# Edits to a minibinder against a Saccharothrix STAS domain-containing protein

The binder covers a mostly helical surface on a STAS domain-containing protein from Saccharothrix. Leucines, serines and threonines line this surface, together with arginines, histidines and a few loop residues. The binder is a helical miniprotein of 72 residues.

Target sequence: MTRAKHLTCTLVSVAAERAAVELSGELVYDLGEELLDVVRQVLAAHRPAVVAVDCSNLTFCDSHGLSLLLSTHRAATTAGAVLLLDSRPAFLDRLLRRTNTYHHLTTATAPGREQQPRS

Starting binder sequence: NAYYELFGGQPNISWEEAMRKLKTLLKEMIEYFLGPSGAEERVEKVAEKAKGKSIEEAIEIFLEAMEKVVNQ

Computed backbone of the complex, before any changes:
């Protein structure tokens, strides 16, 4: 078992209904569940209005990583929180734009507002 | 180049592996934006359009499908 790649996801602080999470490394297959797990734990334990994920140390993200970001966003919105992806590197912004998920993943919505189906 | 962004710069990804990743992403996006009902069937329809295409052509077909999903 060789680990050439790493992901760390760490709850840094919880204050004023805002949880700050740091994400570092590579968001890829078999590593990315840590992000979803940490965010779910934070939502359950602290019920914050905002979960802010600092992406400044994210070095890699592929199509699986994008799927995990979408799942993490849903977990937050289902719990009534807003997920923020702060300090995104340029490669991540390009991936989000190419897949047409940029607006959805980077637009904050008010806490407690239910997402409605598009018509 | 969407190939590098979607596959993390993997230079030797096989057509089969690329297809698997594209199908997984599209399925997650359909389930996320439209709900889980019929997601696998919709993915398979898009995959059929990509059958026999180059990796680059398949990527374009899947990106178009993703755009439709987001804009519904």
């Amino acid at each position: 078992m060789t680990r050439a790649k790493h992901l760390t996801c760490t709850l840094v602080s919880v204050a004023a209904e805002r949880a700050a999470v740091e994400l570092s490394g590579e968001l890829v297959y078999d590593l990315g569940e840590e992000l979803l797990d940490v965010v779910r734990q934070v939502l359950a334990a602290h019920r914050p209005a905002v979960v802010a994920v600092d992406c400044s140390n994210l070095t890699f993200c592929d199509s699986h990583g994008l799927s995990l970001l979408l799942s993490t966003h849903r977990a937050a919105t289902t719990a009534g929180a807003v997920l923020l992806l702060d300090s995104r590197p340029a490669f991540l912004d390009r991936l989000l734009r190419r897949t047409n998920t940029y607006h959805h993943l980077t637009t904050a919505t008010a806490p407690g507002r239910e997402q409605q189906p598009r018509s | 180049n969407a190939y590098y962004e979607l596959f993390g710069g993997q230079p030797n990804i096989s057509w089969e592996e690329a297809m698997r990743k594209l199908k997984t992403l599209l399925k997650e996006m359909i389930e996320y934006f439209l709900g889980p009902s019929g997601a696998e069937e919709r993915v398979e329809k898009v995959a059929e359009k990509a059958k026999g295409k180059s990796i680059e052509e398949a990527i374009e077909i899947f990106l178009e499908a993703m755009e439709k999903v987001v804009n519904q």

All structures and effects on binding described here are computed predictions, and none has been measured. Each variant is made from the running best, which is initially the starting design, and is compared with it.

## E67A

Relative to the running best, E67A is predicted to bind about the same. Glu67, in the binder's fourth helix, rests against the target's loop residue Asn100, and alanine keeps that contact, suggesting that the carboxylate adds little. Elsewhere, binder Phe33 gains contact with target Leu70, while binder Met29 leaves target Thr101 and binder Tyr32 loses its hydrogen bond to target His73. The edit is not kept.

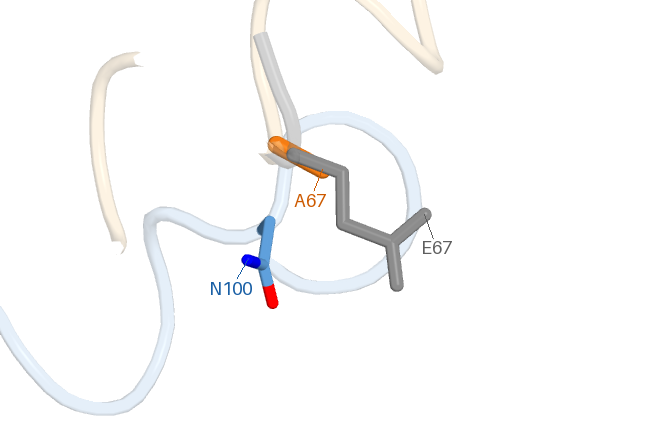
E67A beside target Asn100, with the old side chain gray, the new one orange and target residues blue, as in all close-ups. Throughout, dashed lines are the polar contacts of just the one model drawn; the text goes by what most predictions agree on, which may be fewer bonds.

## M66R

M66R is a large regression from the running best in predicted binding. Met66, also in the binder's fourth helix, lies against target Thr99. With arginine, the binder can no longer be placed reliably on the target. A positive charge may be poorly accommodated in this close contact, especially with target Arg98 nearby. Met66 stays.

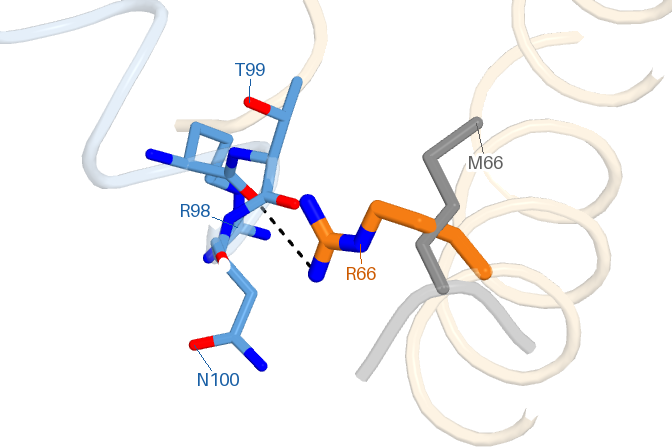
M66R with target Arg98, Thr99 and Asn100.

## M29I

With M29I, the binder is expected to be on par with the running best. Met29, in the binder's second helix, contacts target Thr101, whereas the shorter, branched isoleucine only grazes target Leu70, Thr99 and Thr101. Either hydrophobic side chain appears to serve, and methionine is retained.

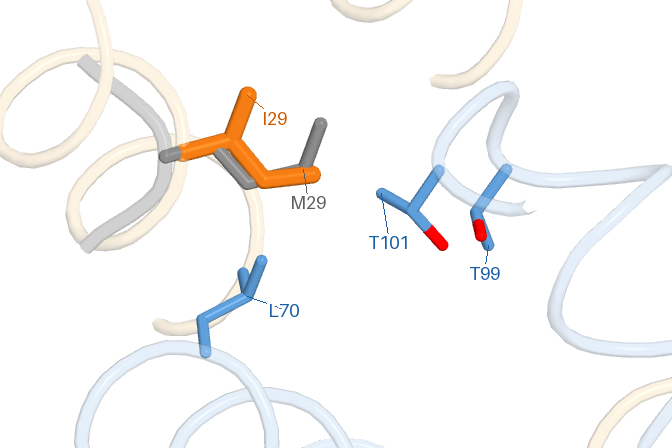
M29I with target Leu70, Thr99 and Thr101.

## F33R

Relative to the running best, F33R is predicted to bind worse. Phe33, one turn further along the binder's second helix, sits against target His104, and the arginine variant has no dependable docked structure. A flexible, charged side chain is plausibly a poor substitute for a ring beside the histidine. The edit is discarded.

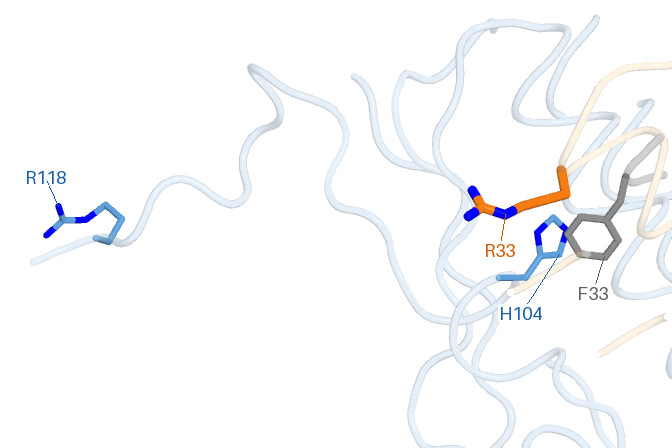
F33R with target His104 and Arg118.

## Y32D

Y32D is a large improvement on the running best in predicted binding. Tyr32, in the binder's second helix, contacts target Leu70, His73, Arg74 and His104, with hydrogen bonds to both histidines and a backbone-mediated one to Arg74. Aspartate still touches Leu70, His73 and Arg74, and it hydrogen-bonds to both histidines and the Arg74 backbone. Binder Met29 also gains contact with target Asn100.

Since the partners hardly change, the gain may reflect a compact, negatively charged acceptor suiting this cluster of donors better than a bulky phenol. This variant becomes the running best.

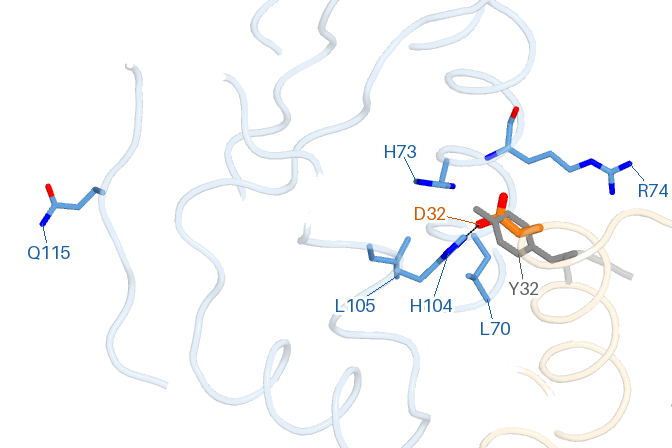
Y32D with target Leu70, His73, Arg74, His104 and Leu105.

## A2E

With A2E, the binder is expected to be far poorer than the running best. Ala2, in the binder's first helix, touches target Arg98. Glutamate keeps that contact and adds a salt bridge to the same arginine, so the contacts do not explain the loss. A new charge pair is evidently no guarantee of a better prediction. Ala2 stays.

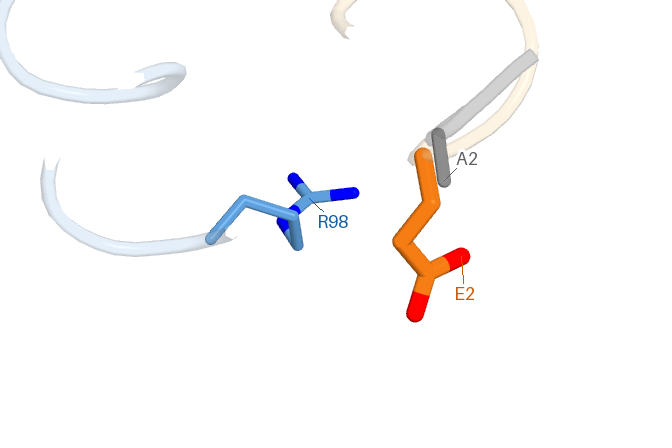
A2E beside target Arg98.

## D32M

Relative to the running best, D32M is predicted to bind much worse. Binder Asp32 hydrogen-bonds to target His73, His104 and the Arg74 backbone, and the methionine variant has no well-defined position on the target. Methionine lacks a charge and is a weak hydrogen-bond acceptor, so it probably leaves these polar groups unsatisfied. Aspartate is retained.

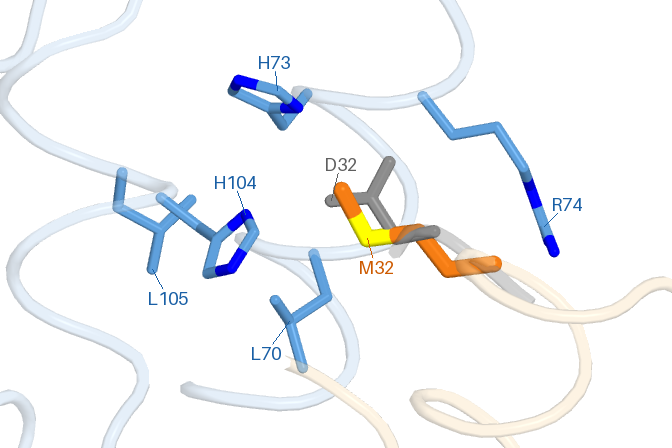
D32M with target Leu70, His73, Arg74 and His104.

## P36E

P36E makes essentially no change to predicted binding against the running best. Pro36, in a binder loop after the second helix, only brushes target Arg74, and glutamate makes no persistent contact with the target. The position seems too peripheral for an acid to engage the arginine. The edit is not carried forward.

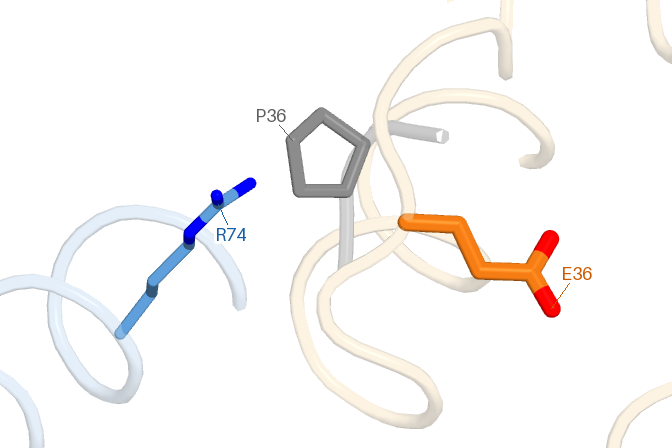
P36E near target Arg74.

## D32P

With D32P, the binder is expected to be much poorer than the running best. The edit removes the binder carboxylate that engages target His73, Arg74 and His104, and the resulting complex is too uncertain to interpret. Proline cannot supply those side-chain hydrogen bonds and, lacking a backbone NH, may also distort the second helix. Asp32 stays.

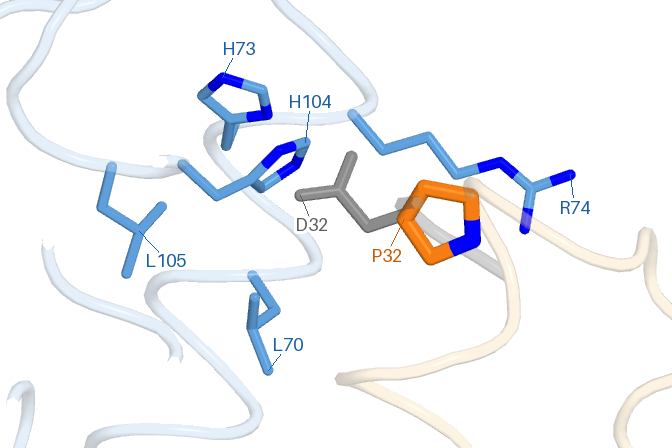
D32P, laid onto the earlier design's pose, with target Leu70, His73, Arg74 and His104.

## L6M and D32P

Relative to the running best, L6M with D32P is predicted to bind far worse. Leu6, in the binder's first helix, touches target Ser63 and hydrogen-bonds to it through the backbone, while binder Asp32 engages the target's histidines. The double variant cannot be docked with any certainty. Because D32P alone already produces a large loss, the effect of L6M is unresolved. Neither edit is kept.

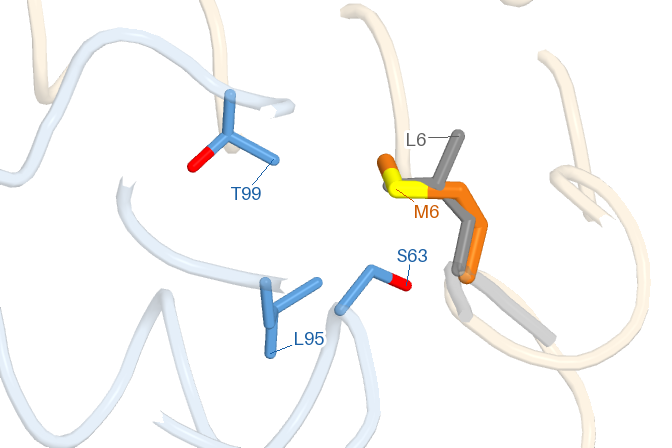
L6M with target Ser63, Leu95 and Thr99.

## L63V

L63V marks a large drop from the running best in predicted binding. Leu63, in the binder's fourth helix, lies against target Arg98 and Thr99, and no reliable binding geometry emerges with valine. Valine is shorter and less favorable in helices, so it may fail to reach the target or may unsettle the binder itself. Leucine is retained.

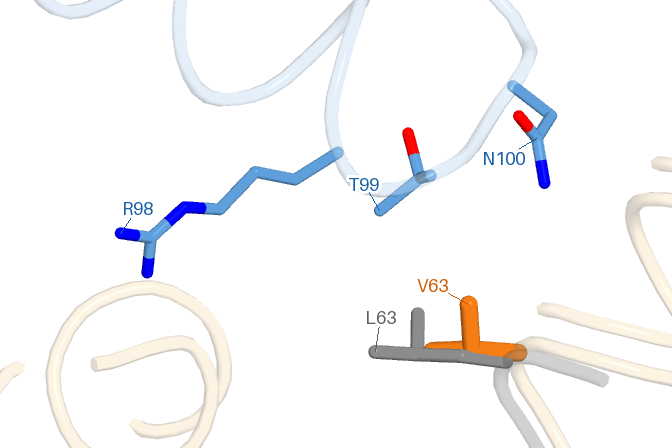
L63V with target Arg98, Thr99 and Asn100.

## F7Y

With F7Y, the binder is expected to be far poorer than the running best. Phe7, in the binder's first helix, makes only slight contact with target Asp62 and Ser63, yet adding a hydroxyl leaves the binder's placement uncertain. Such light contacts do not account for the loss, although the ring might occupy a space too tight or nonpolar for the hydroxyl. Phe7 stays.

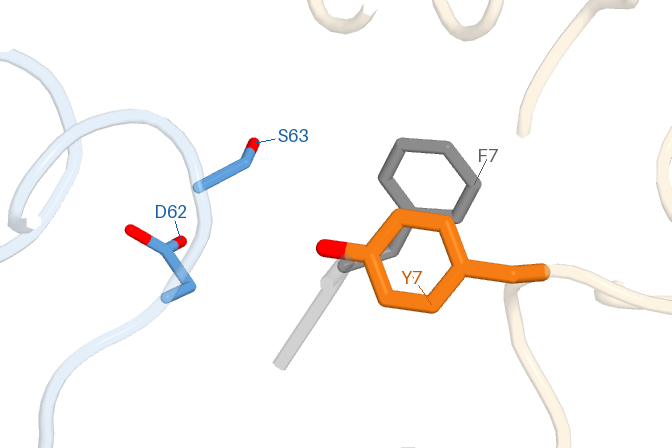
F7Y, laid onto the earlier design's pose, with target Asp62 and Ser63.

## A2P and G8I

Relative to the running best, A2P with G8I is predicted to bind much worse. Binder Ala2 contacts target Arg98, and Gly8, in the loop after the binder's first helix, skims target Phe60 and Asp62. The variant yields no trustworthy complex. Proline could alter the start of the helix, and isoleucine could crowd the target or strain a turn that needs glycine, but the two effects cannot be separated. Both edits are dropped.

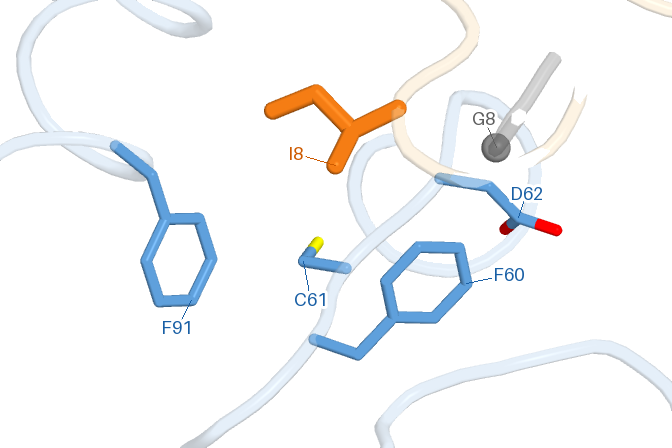
G8I with target Phe60, Cys61, Asp62 and Phe91.

## L25H

L25H is a large regression from the running best in predicted binding. Leu25, in the binder's second helix, makes a hydrophobic contact with target Leu66. With histidine, the binder does not settle into a clear position. A rigid, polar ring probably fits this aliphatic patch poorly, and leucine is retained.

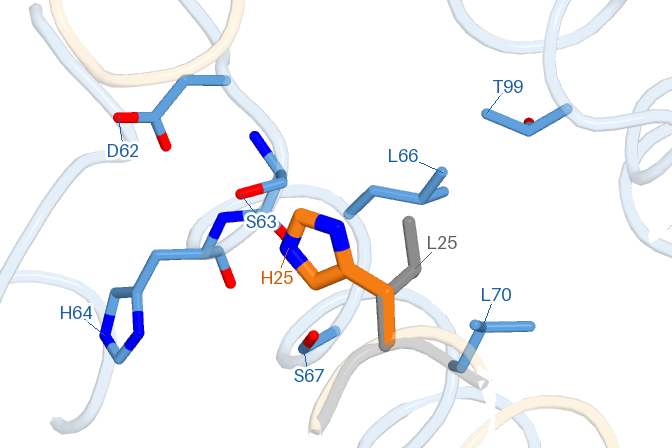
L25H, laid onto the earlier design's pose, with target Ser63, Leu66, Ser67 and Leu70.

## K21Q and E31I

With K21Q and E31I, the binder is expected to be better than the running best. Both positions lie in its second helix. Lys21 only grazes target Tyr29, Asp62 and Ser63, whereas glutamine hydrogen-bonds to Ser63. Glu31 forms a salt bridge with target Arg74, which isoleucine replaces with nonpolar contact.

Elsewhere, binder Leu6 reaches target Leu95, binder Gln10 hydrogen-bonds to target Asp62, and binder Met29 shifts from target Asn100 to Leu70. Binder Leu6 loses a backbone hydrogen bond to target Ser63, and binder Asp32 leaves target Leu70. A neutral amide plausibly suits the serine, and isoleucine may suit the arginine's aliphatic stem, but neither edit can be credited alone. Both enter the running best.

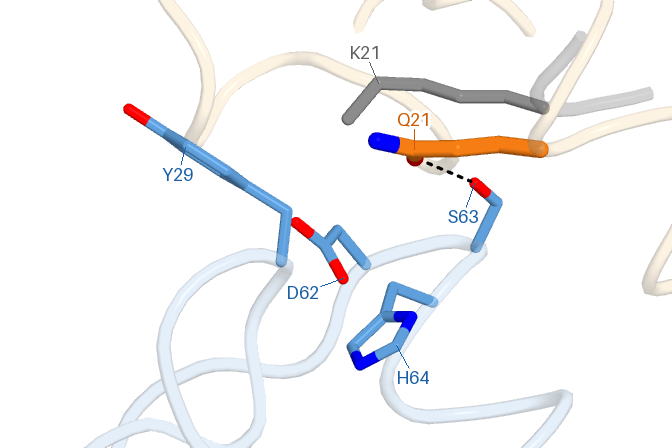
K21Q with target Tyr29, Asp62, Ser63 and His64.

## A2F

Relative to the running best, A2F is predicted to bind worse. Binder Ala2 touches target Arg98, and phenylalanine extends the contact to target Leu95 and Thr99. However, binder Glu5 loses its salt bridge to Arg98, binder Leu6 leaves Leu95, and binder Gln10 loses its hydrogen bond to target Asp62. The ring seems to gain surface at its neighbors' expense. Together with A2E, this suggests that a small side chain is preferred, and Ala2 stays.

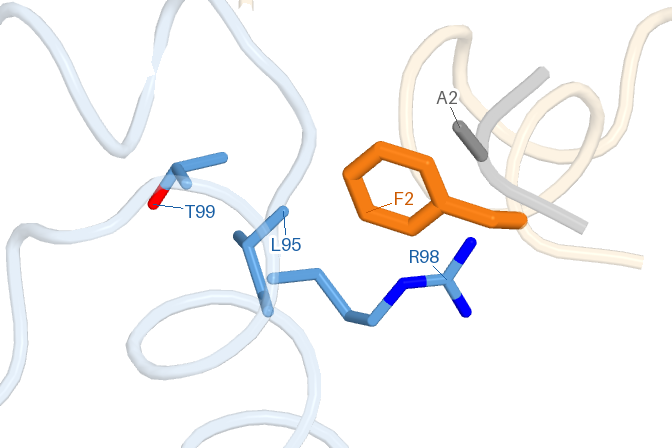
A2F with target Leu95, Arg98 and Thr99.

## D32T

D32T falls far below the running best in predicted binding. In the current design, binder Asp32 forms a salt bridge with target Arg74 and a hydrogen bond with target His104. Threonine hydrogen-bonds to Arg74 and still touches His104, but loses both the charge pair and the bond to the histidine. A new contact between binder Val70 and target Asn100 does not compensate. Being small and polar appears insufficient, which points to the carboxylate itself. Aspartate is retained.

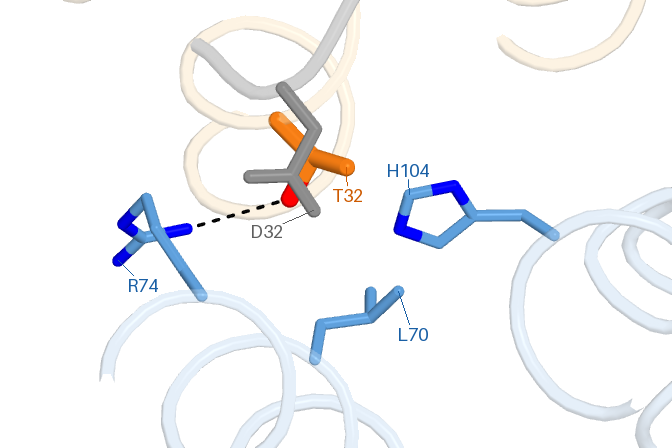
D32T with target Leu70, Arg74 and His104.

## E28A

With E28A, the binder is expected to be better than the running best. Glu28, in the binder's second helix, contacts target Ser67 and Leu70, hydrogen-bonds to target Ser71 and forms a salt bridge with target Arg74. Alanine keeps only the Ser67 and Leu70 contacts.

One turn away, binder Asp32 regains contact with target Leu70 and His73, including a hydrogen bond to the histidine. Meanwhile, the contacts of binder Leu6, Gln10 and Met29 with target Leu95, Asp62 and Leu70, respectively, are lost. Removing a long, acidic neighbor may let Asp32 seat more fully. This variant becomes the running best.

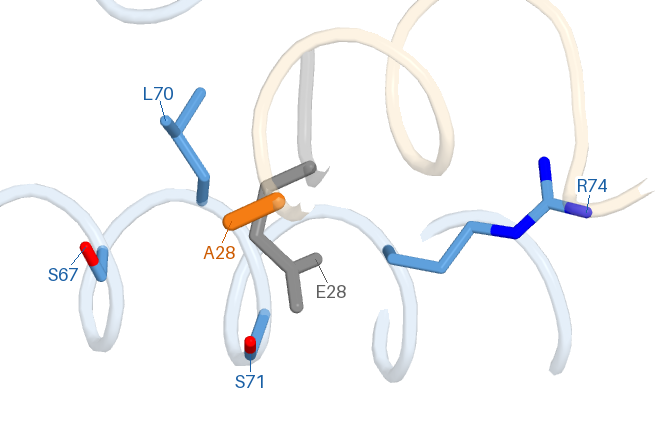
E28A with target Ser67, Leu70, Ser71 and Arg74.

## E67A with Ala28 in place

Relative to the running best, E67A is again predicted to bind about the same. Glutamate and alanine at this position in the binder's fourth helix both make only glancing contact with target Asn100, consistent with a minor role at the rim. The edit is not kept.

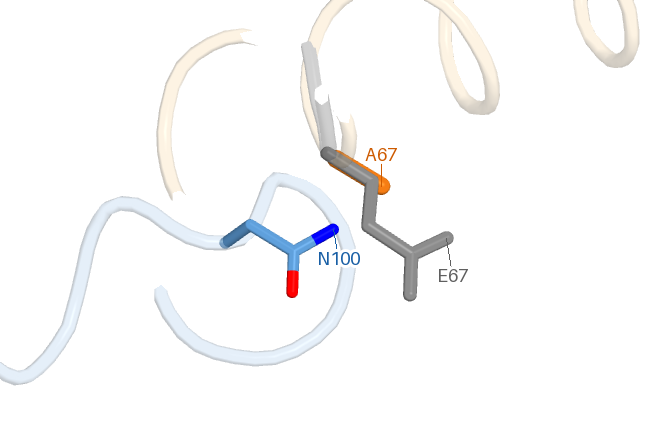
E67A near target Asn100.

## The overall best design

The overall best design carries K21Q, E28A, E31I and Y32D. It is predicted to bind far better than the starting design, and its interface is modelled with confidence.

Final binder sequence: NAYYELFGGQPNISWEEAMRQLKTLLKAMIIDFLGPSGAEERVEKVAEKAKGKSIEEAIEIFLEAMEKVVNQ

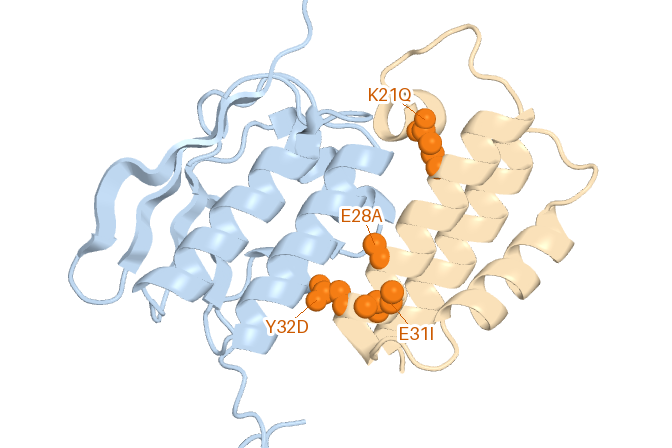
The final complex, with the target pale blue, the binder pale orange and side chains that differ from the start shown as orange spheres.

## What this target wants from a binder

The predictions most clearly favor aspartate at binder position 32, facing target His73, Arg74 and His104. Tyrosine, methionine, proline and threonine all fare much worse there. Nearby, alanine is favored over glutamate at binder position 28, against target Ser67 and Leu70. Binder Gln21, which hydrogen-bonds to target Ser63, and Ile31 are supported only as a pair.

Much of the remaining interface favors nonpolar binder side chains: Leu25 against target Leu66, Phe33 against target His104, and Leu63 and Met66 against target Thr99. Binder position 29 accepts methionine or isoleucine, while the edits at positions 36 and 67 make little difference. In the binder's first helix, the modelled interface has a small Ala2 and an acidic Glu5 at target Arg98, with the Leu6 backbone hydrogen-bonded to target Ser63.

The predictions argue against histidine at binder position 25, arginine at 33 or 66, glutamate or phenylalanine at 2, and even the conservative edits L63V and F7Y. They also discourage adding an acid simply because a target arginine is close. Both improvements after Y32D remove a glutamate paired with target Arg74, so this surface appears to favor a well-placed carboxylate among closely fitting, mostly uncharged neighbors.